# Interface mutations in a minibinder against FIP2

The target, FH protein interacting protein FIP2 from Asteroideae, possibly a single domain of it: MLCKLSSLDHEATTTSIIRLATTDQDASGAGQLNLSRVDFSYACLKNVFFSHANLYDADFRMADLTHANLEGANLERADLRGAKLTNANLKGANLRYAYLNNADLKGAKLDGANLHEAYGSTMN

The 63-residue starting minibinder: MSEEEREELERRPPITPSMSPEEALRHLEIIIYILKAANGGRLSDDALKFVFALLVKIQKIHA

Structure prediction before any mutation:
Amino acid sequence: MLCKLSSLDHEATTTSIIRLATTDQDASGAGQLNLSRVDFSYACLKNVFFSHANLYDADFRMADLTHANLEGANLERADLRGAKLTNANLKGANLRYAYLNNADLKGAKLDGANLHEAYGSTMN
Amino acid sequence: MSEEEREELERRPPITPSMSPEEALRHLEIIIYILKAANGGRLSDDALKFVFALLVKIQKIHA
């Protein structure tokens, strides 16, 4: 129910707004979105392009990140408890110390991801 | 955020729960353009975080 709005293409419109917000962010030469510590809890972020973003300590509890591109993202200490990461691209992501309790990782790509000290991935 | 960014935001009507989802997202789009104009064509780090906080708020109100 994380992305279900009662009627519409709000998912597509949300995608367009996110794209607008993130366009031209490389003018500083760093090229990295800085979204550290942002509260994304319960957010609909399907198909979001957060490749190589700084998401340090961000709150994704119960968020829908289905098909999200998180390749190379810094998710260190991020809270992903109950997040839907179905088919998300987490290749090379830094998930060190992240909270993954009850996250849905079905079909997620984790090649090269750093899960050192992550909580709740396959352990109780 | 810079003083300029804050002043530009304060001139806009707030996004309210009575708005339709489409209207609220249109207001957010306008806010993004305004904040980019205030910062040389890109969002500052604080403005970027503010925009996403508003997006999430819109989603929660209309969920």

The site combines a helical stretch of the target, from H10 to Q25, with loops carrying L5 and residues from L33 to F50. The binder meets it through helices 2 and 3 and the loop between them. All structures and outcomes here are predictions, with no experimental measurements behind them. Each round mutates the template, the best design so far, and is compared with it.

## The flanks of the site

Round 1 combines L25→Q in helix 2 with V56→T in helix 3, and is inferior by the score. Binder Q25 still lies against target T13 and I17, adding a hydrogen bond to T13. Binder T56 trades packing on target F40 for a hydrogen bond to the backbone of D39. The new bonds may not repay the loss of hydrophobic surface.

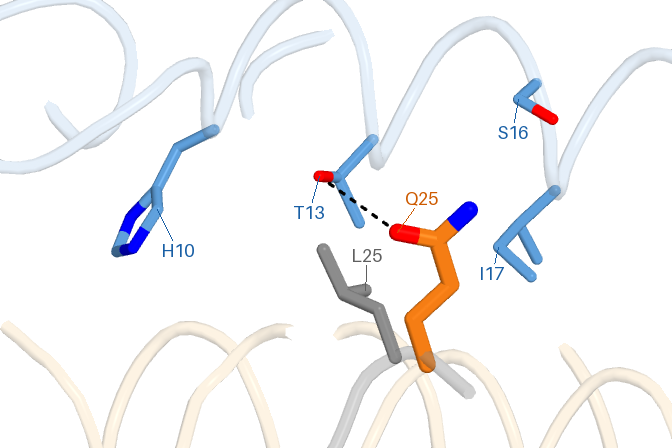
Binder L25→Q near target H10, T13 and I17, with the old side chain gray, the new one orange and target residues blue. These views use one predicted model apiece and draw its polar contacts as dashes; the text counts only contacts that most of the models share.

Round 2, P21→I with K60→R, is predicted to stabilize the complex and becomes the template. In helix 2, isoleucine keeps proline's contact with target H10 and also reaches L5. In helix 3, arginine retains lysine's hydrogen bond to target S41, adding one to its backbone and a salt bridge with D39. The broad guanidinium group plausibly suits this cluster of acceptors, although either mutation could supply the gain.

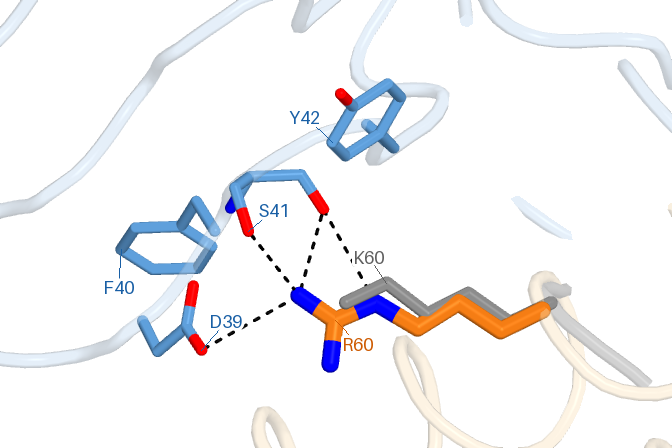
Binder K60→R beside target D39, F40 and S41.

## The hydrophobic center

In round 3, L48→F and L55→T, both in helix 3, are predicted to destabilize the complex greatly. In the template, binder L48 nestles among target A21, L33 and L35, while L55 rests on the target helix. The variant cannot be placed reliably, so crowding by the ring and lost packing at the threonine remain conjectures.

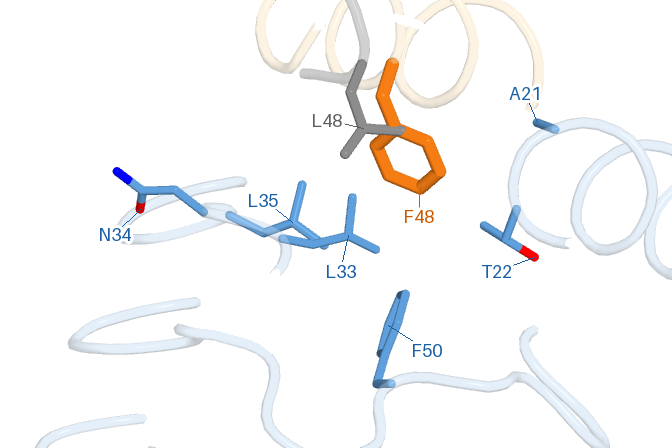
Binder L48→F with target A21, L33 and L35.

Round 4 pairs L28→F with L48→I and is far inferior by the score. Binder L28, in helix 2, ordinarily touches target I17. Again no dependable binding arrangement emerges. Isoleucine matches leucine in size but branches nearer the backbone, so shape may matter at 48, though the larger residue at 28 could equally be responsible.

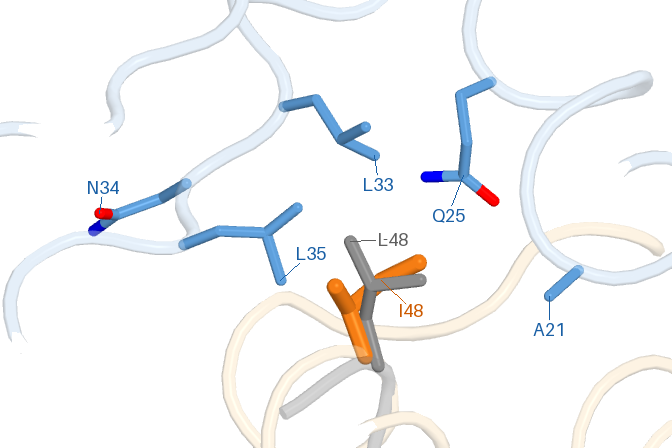
Binder L48→I with target A21, L33 and L35.

Round 5 makes L48→V alone, and the predicted destabilization is large. Valine only grazes target A21, L33 and L35, and nearby binder I32 loses its contact with target A21. This patch appears to need the reach of leucine as well as its hydrophobicity.

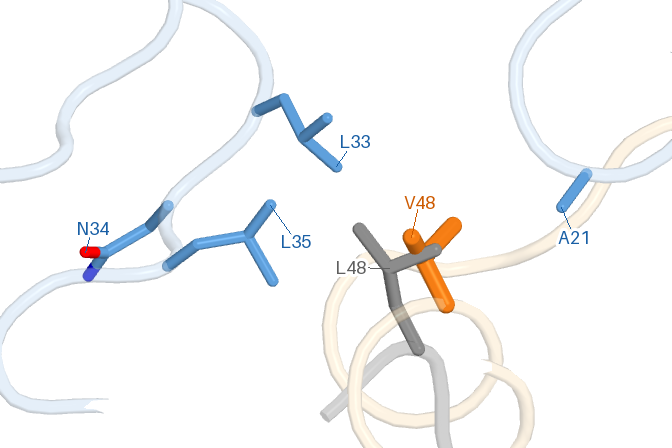
Binder L48→V facing target A21, L33 and L35.

## Helix 3 and the start of helix 2

Round 6, E5→R with R60→K, is inferior by the score. Binder position 5, in helix 1, has no persistent target contact in either form. Lysine at 60 keeps a hydrogen bond to target S41 but loses the backbone bond and the D39 salt bridge. This suggests that arginine offers more than positive charge, though an indirect effect of position 5 is possible.

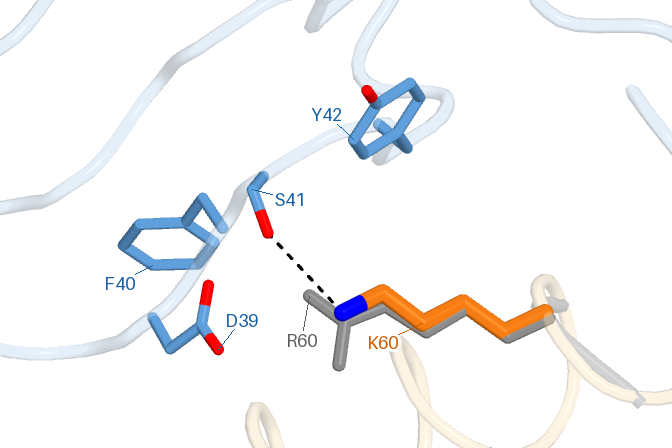
Binder R60→K beside target D39 and S41.

With F52→M in round 7, the score is essentially unchanged and the template stays. The phenylalanine, in helix 3, spans target I18, T22, L35, F40 and F50, whereas methionine retains only I18 and F40. A flexible hydrophobic chain may adapt to the pocket well enough to offset its narrower coverage.

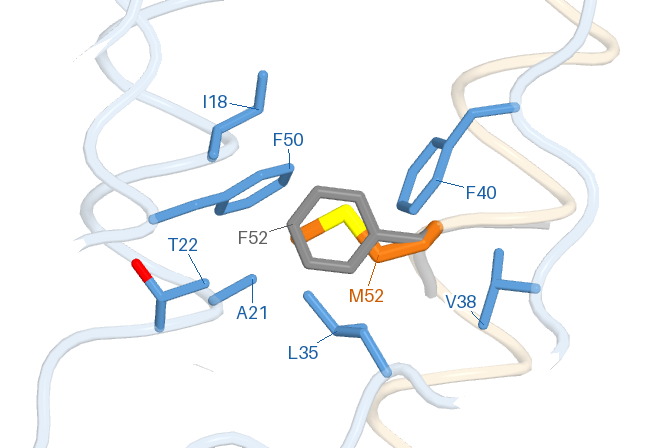
Binder F52→M among target I18, T22, L35, F40 and F50.

Round 8 introduces I21→E and L25→F, and scores about level with the template, which is retained. Glutamate replaces packing on target L5 and H10 with a hydrogen bond to H10, while neighboring binder E22 loses its own bond to that histidine. Binder F25 touches target T13 but no longer I17. The mutations may each be neutral or may offset one another.

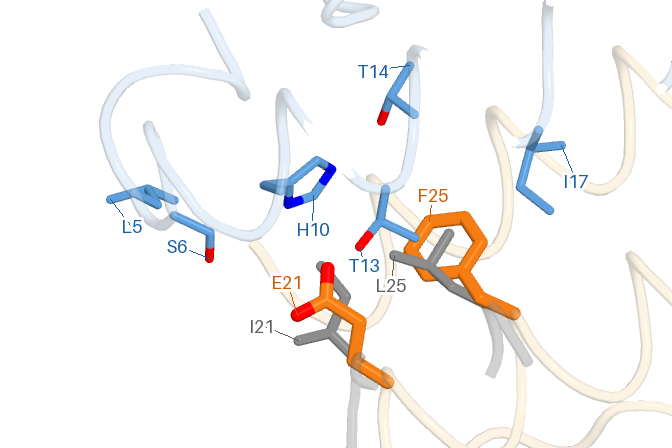
Binder I21→E and L25→F near target L5, H10, T13 and I17.

Q59→F, in round 9, is predicted to destabilize the complex severely. The glutamine, late in helix 3, touches target L5 and C44 and hydrogen-bonds to the C44 backbone. Phenylalanine extends the packing to target T14 and A43 but cannot make that bond. Covering a backbone polar group without giving it a partner probably costs more than the extra packing returns.

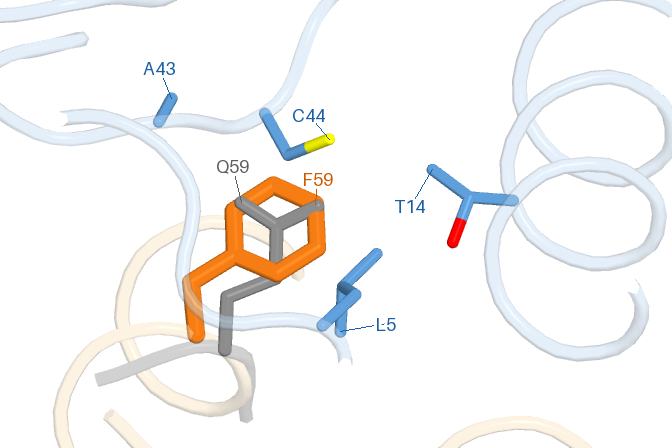
Binder Q59→F among target L5, T14, A43 and C44.

## Helix 2 and the connecting loop

Round 10 joins K36→I in helix 2 to G41→W in the loop, and the result is far inferior by the score. The template's K36 hydrogen-bonds to the backbone of target L20 and T23 and forms a salt bridge with D24, which binder G41 just brushes. The variant's placement is uncertain. Isoleucine cannot supply those polar interactions, and tryptophan may strain a loop that had glycine's freedom.

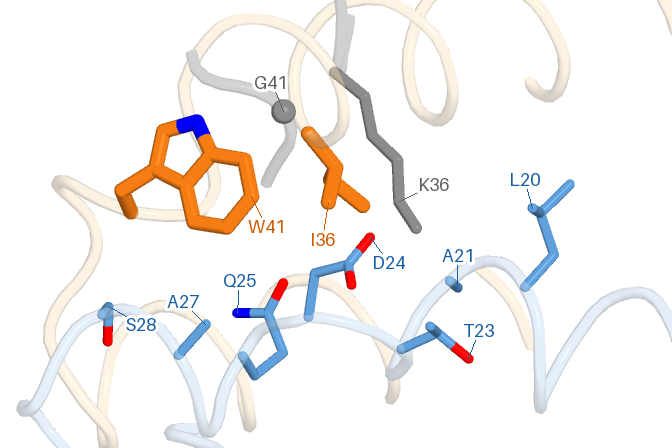
Binder K36→I and G41→W near target L20, T23 and D24, with the variant overlaid on the template's pose.

In round 11, L25→F with I30→E is superior by the score, and both are carried forward. Binder F25 now adds target H10 to leucine's contacts with T13 and I17, and binder E29 settles against target I17 and L20. Position 30 makes no lasting target contact before or after. Broader coverage of the target helix may explain the gain, but F25 brought none alongside E21 in round 8, and E30 could help indirectly.

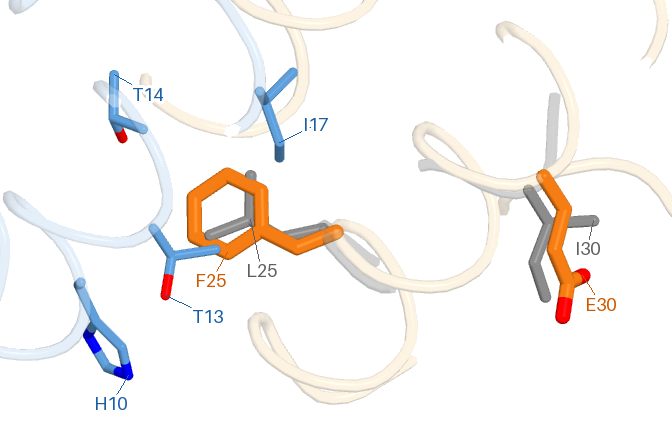
Binder L25→F and I30→E, with target H10, T13 and I17.

Round 12, K36→Y with F52→Y, is predicted to be strongly destabilizing. No trustworthy model of the bound variant is obtained. Tyrosine at 36 removes the charge that paired with target D24, while tyrosine at 52 would bring a hydroxyl into the largely nonpolar pocket around target L35, F40 and F50. Either could be costly.

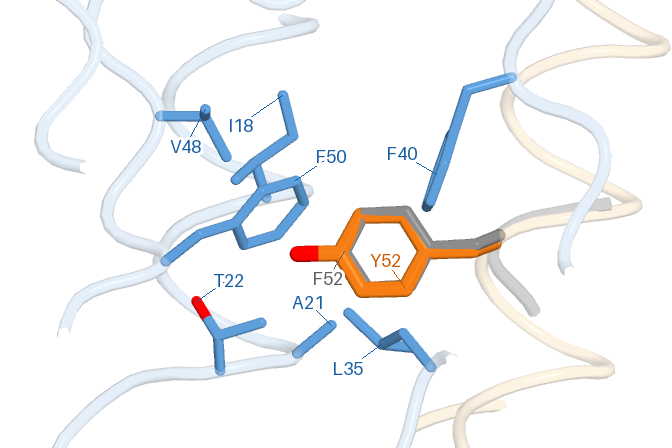
Binder F52→Y with target I18, L35, F40 and F50.

The loop mutation R42→H, in round 13, is predicted to stabilize the complex and enters the template. Arginine and histidine both lie against target D24, and no other contact changes. The gain belongs to this mutation, but the contacts do not explain it.

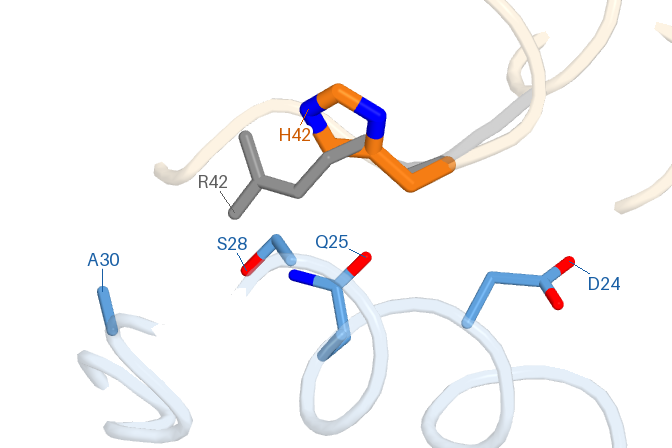
Binder R42→H near target D24 and Q25.

## The binder's C-terminus and both contact helices

Round 14 makes A63→V and is inferior by the score. The terminal alanine touches target K4 and L5. Valine keeps only K4, and binder Q59 also loses target L5, suggesting that extra bulk disturbs the fit at this edge.

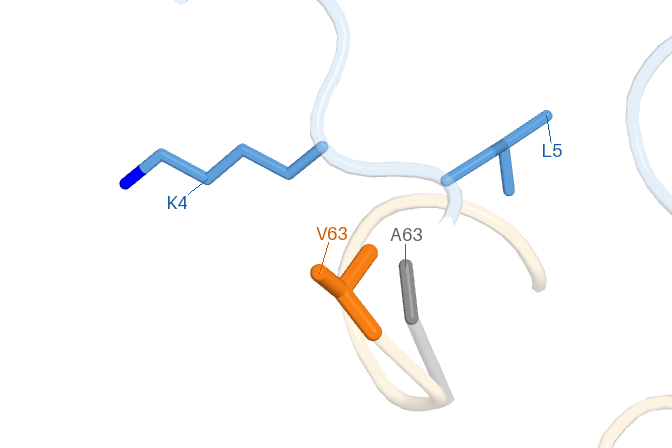
Binder A63→V beside target K4 and L5.

For F52→L in round 15, the prediction is a less stable complex. Leucine retains target L35 and F40 but gives up I18, T22 and F50. Methionine also shed contacts, without penalty, yet kept target I18, so spanning the pocket from I18 to F40 may be what matters.

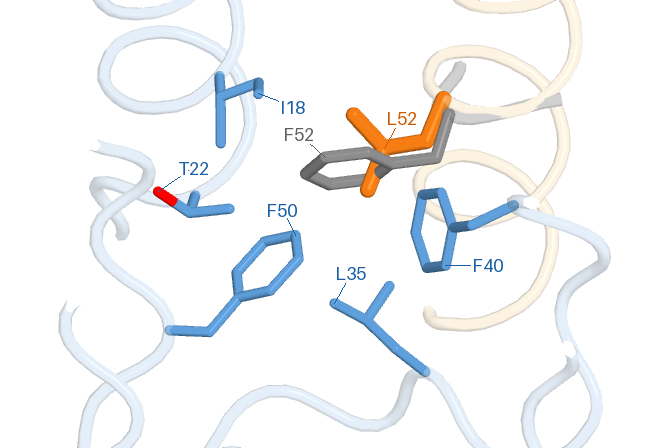
Binder F52→L among target I18, T22, L35, F40 and F50.

Round 16 couples E22→T with A63→Y and is far inferior by the score. In helix 2, the shorter threonine scarcely reaches target H10 and loses glutamate's hydrogen bond to it. Tyrosine keeps target L5 but exchanges K4 for C44. The result agrees with a preference for a small terminal residue, although the lost bond may contribute.

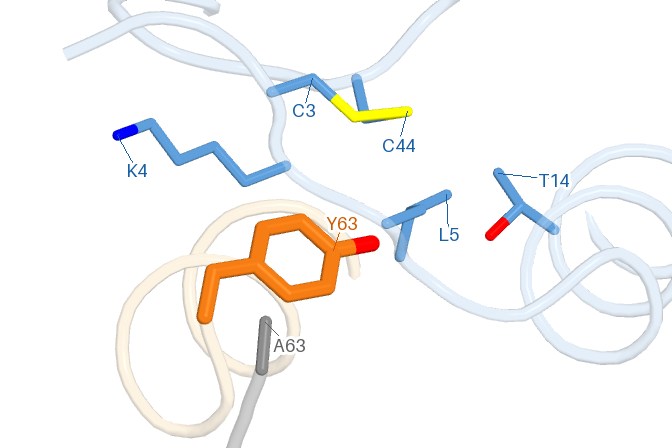
Binder A63→Y near target K4, L5 and C44.

A large destabilization is predicted for round 17, F25→L with D45→S. Leucine gives up target H10, and binder E29 loses target I17 and L20. Early in helix 3, serine largely loses aspartate's packing on target N34, along with its hydrogen bond, and binder K49 loses a bond to target S36. The hold on both the target helix and its loop appears to loosen, so neither mutation can be singled out.

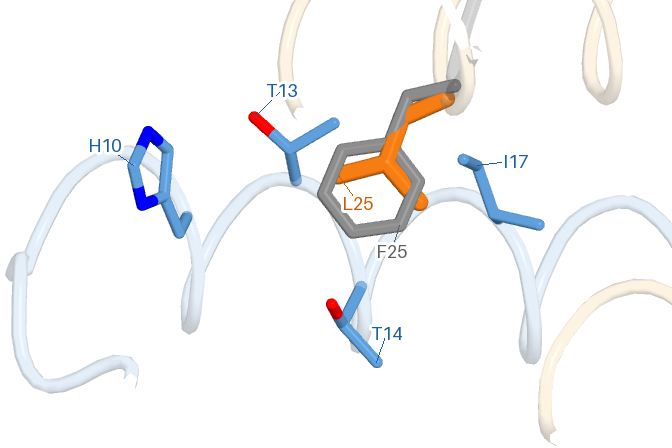
Binder F25→L against target H10, T13 and I17.

Round 18, Y33→N with L48→V, proves far inferior by the score. In helix 2, asparagine hardly reaches target L20, on which tyrosine rested. Valine touches target L33 and L35 but misses A21, as binder I32 now does too. Round 5 suggests that valine alone could account for the decline, leaving the value of Y33 uncertain.

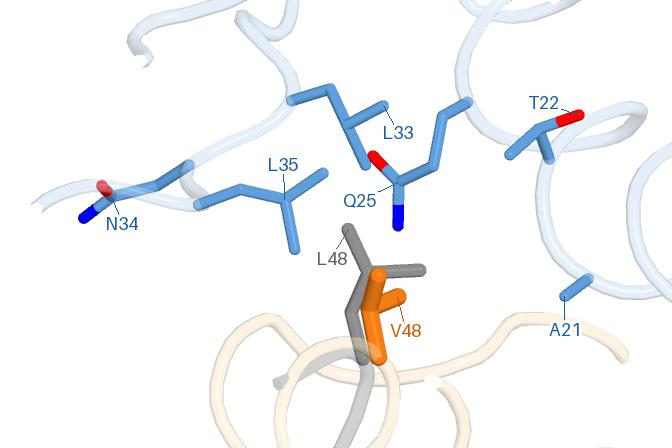
Binder L48→V near target A21, L33 and L35.

In round 19, L43→V with R60→K is predicted to destabilize the complex heavily. The loop valine still contacts target A21, as leucine did. Lysine abandons target D39 and S41 for L2, while binder V56 and Q59 lose target A43 and L5, respectively. Losing arginine's polar network is a plausible cause, as in round 6, though the shorter loop residue may share responsibility.

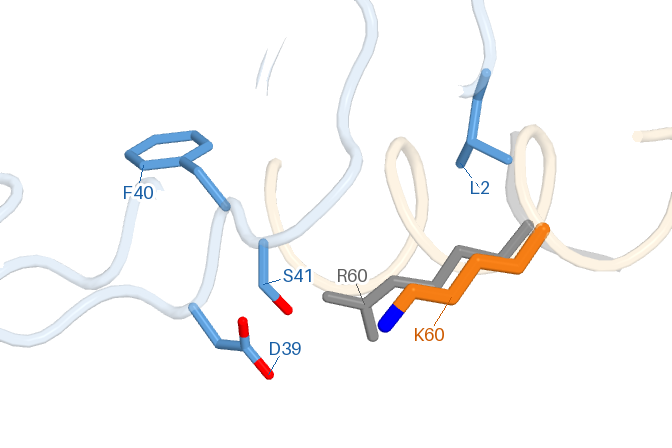
Binder R60→K with target L2, D39 and S41.

## What the target favors

The best design is the round 13 template, carrying P21→I, L25→F, I30→E, R42→H and K60→R. It is far superior to the start by the score, and its interface is predicted with confidence.

Its sequence: MSEEEREELERRPPITPSMSIEEAFRHLEEIIYILKAANGGHLSDDALKFVFALLVKIQRIHA

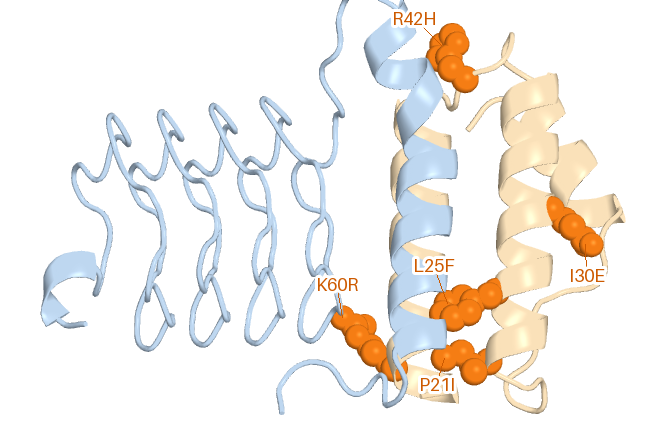
The whole final complex, with the target pale blue, the binder pale orange and side chains that differ from the start as orange spheres.

The predictions favor a closely fitted hydrophobic center. Binder position 48 does best as leucine, against target A21, L33 and L35. Position 52 needs a nonpolar side chain that spans target I18 and F40, either phenylalanine or methionine. Along the target helix, binder I21 and F25 are favored, though each arrived with a second mutation, and L28, I32 and Y33 continue the packing.

Around this center, the predictions favor polar side chains with specific partners. Binder Q59 bonds to the backbone of target C44, and R60 engages target D39 and S41. Binder E22, K36 and D45, facing target H10, L20 and N34 respectively, also seem worth keeping, although they were changed only in pairs. Histidine is preferred to arginine at binder position 42, and a small alanine suits 63.

The clearest changes to avoid are valine at binder position 48, leucine at 52, phenylalanine at 59 and added bulk at 63. Lysine at 60 is also disfavored, on the evidence of paired mutations.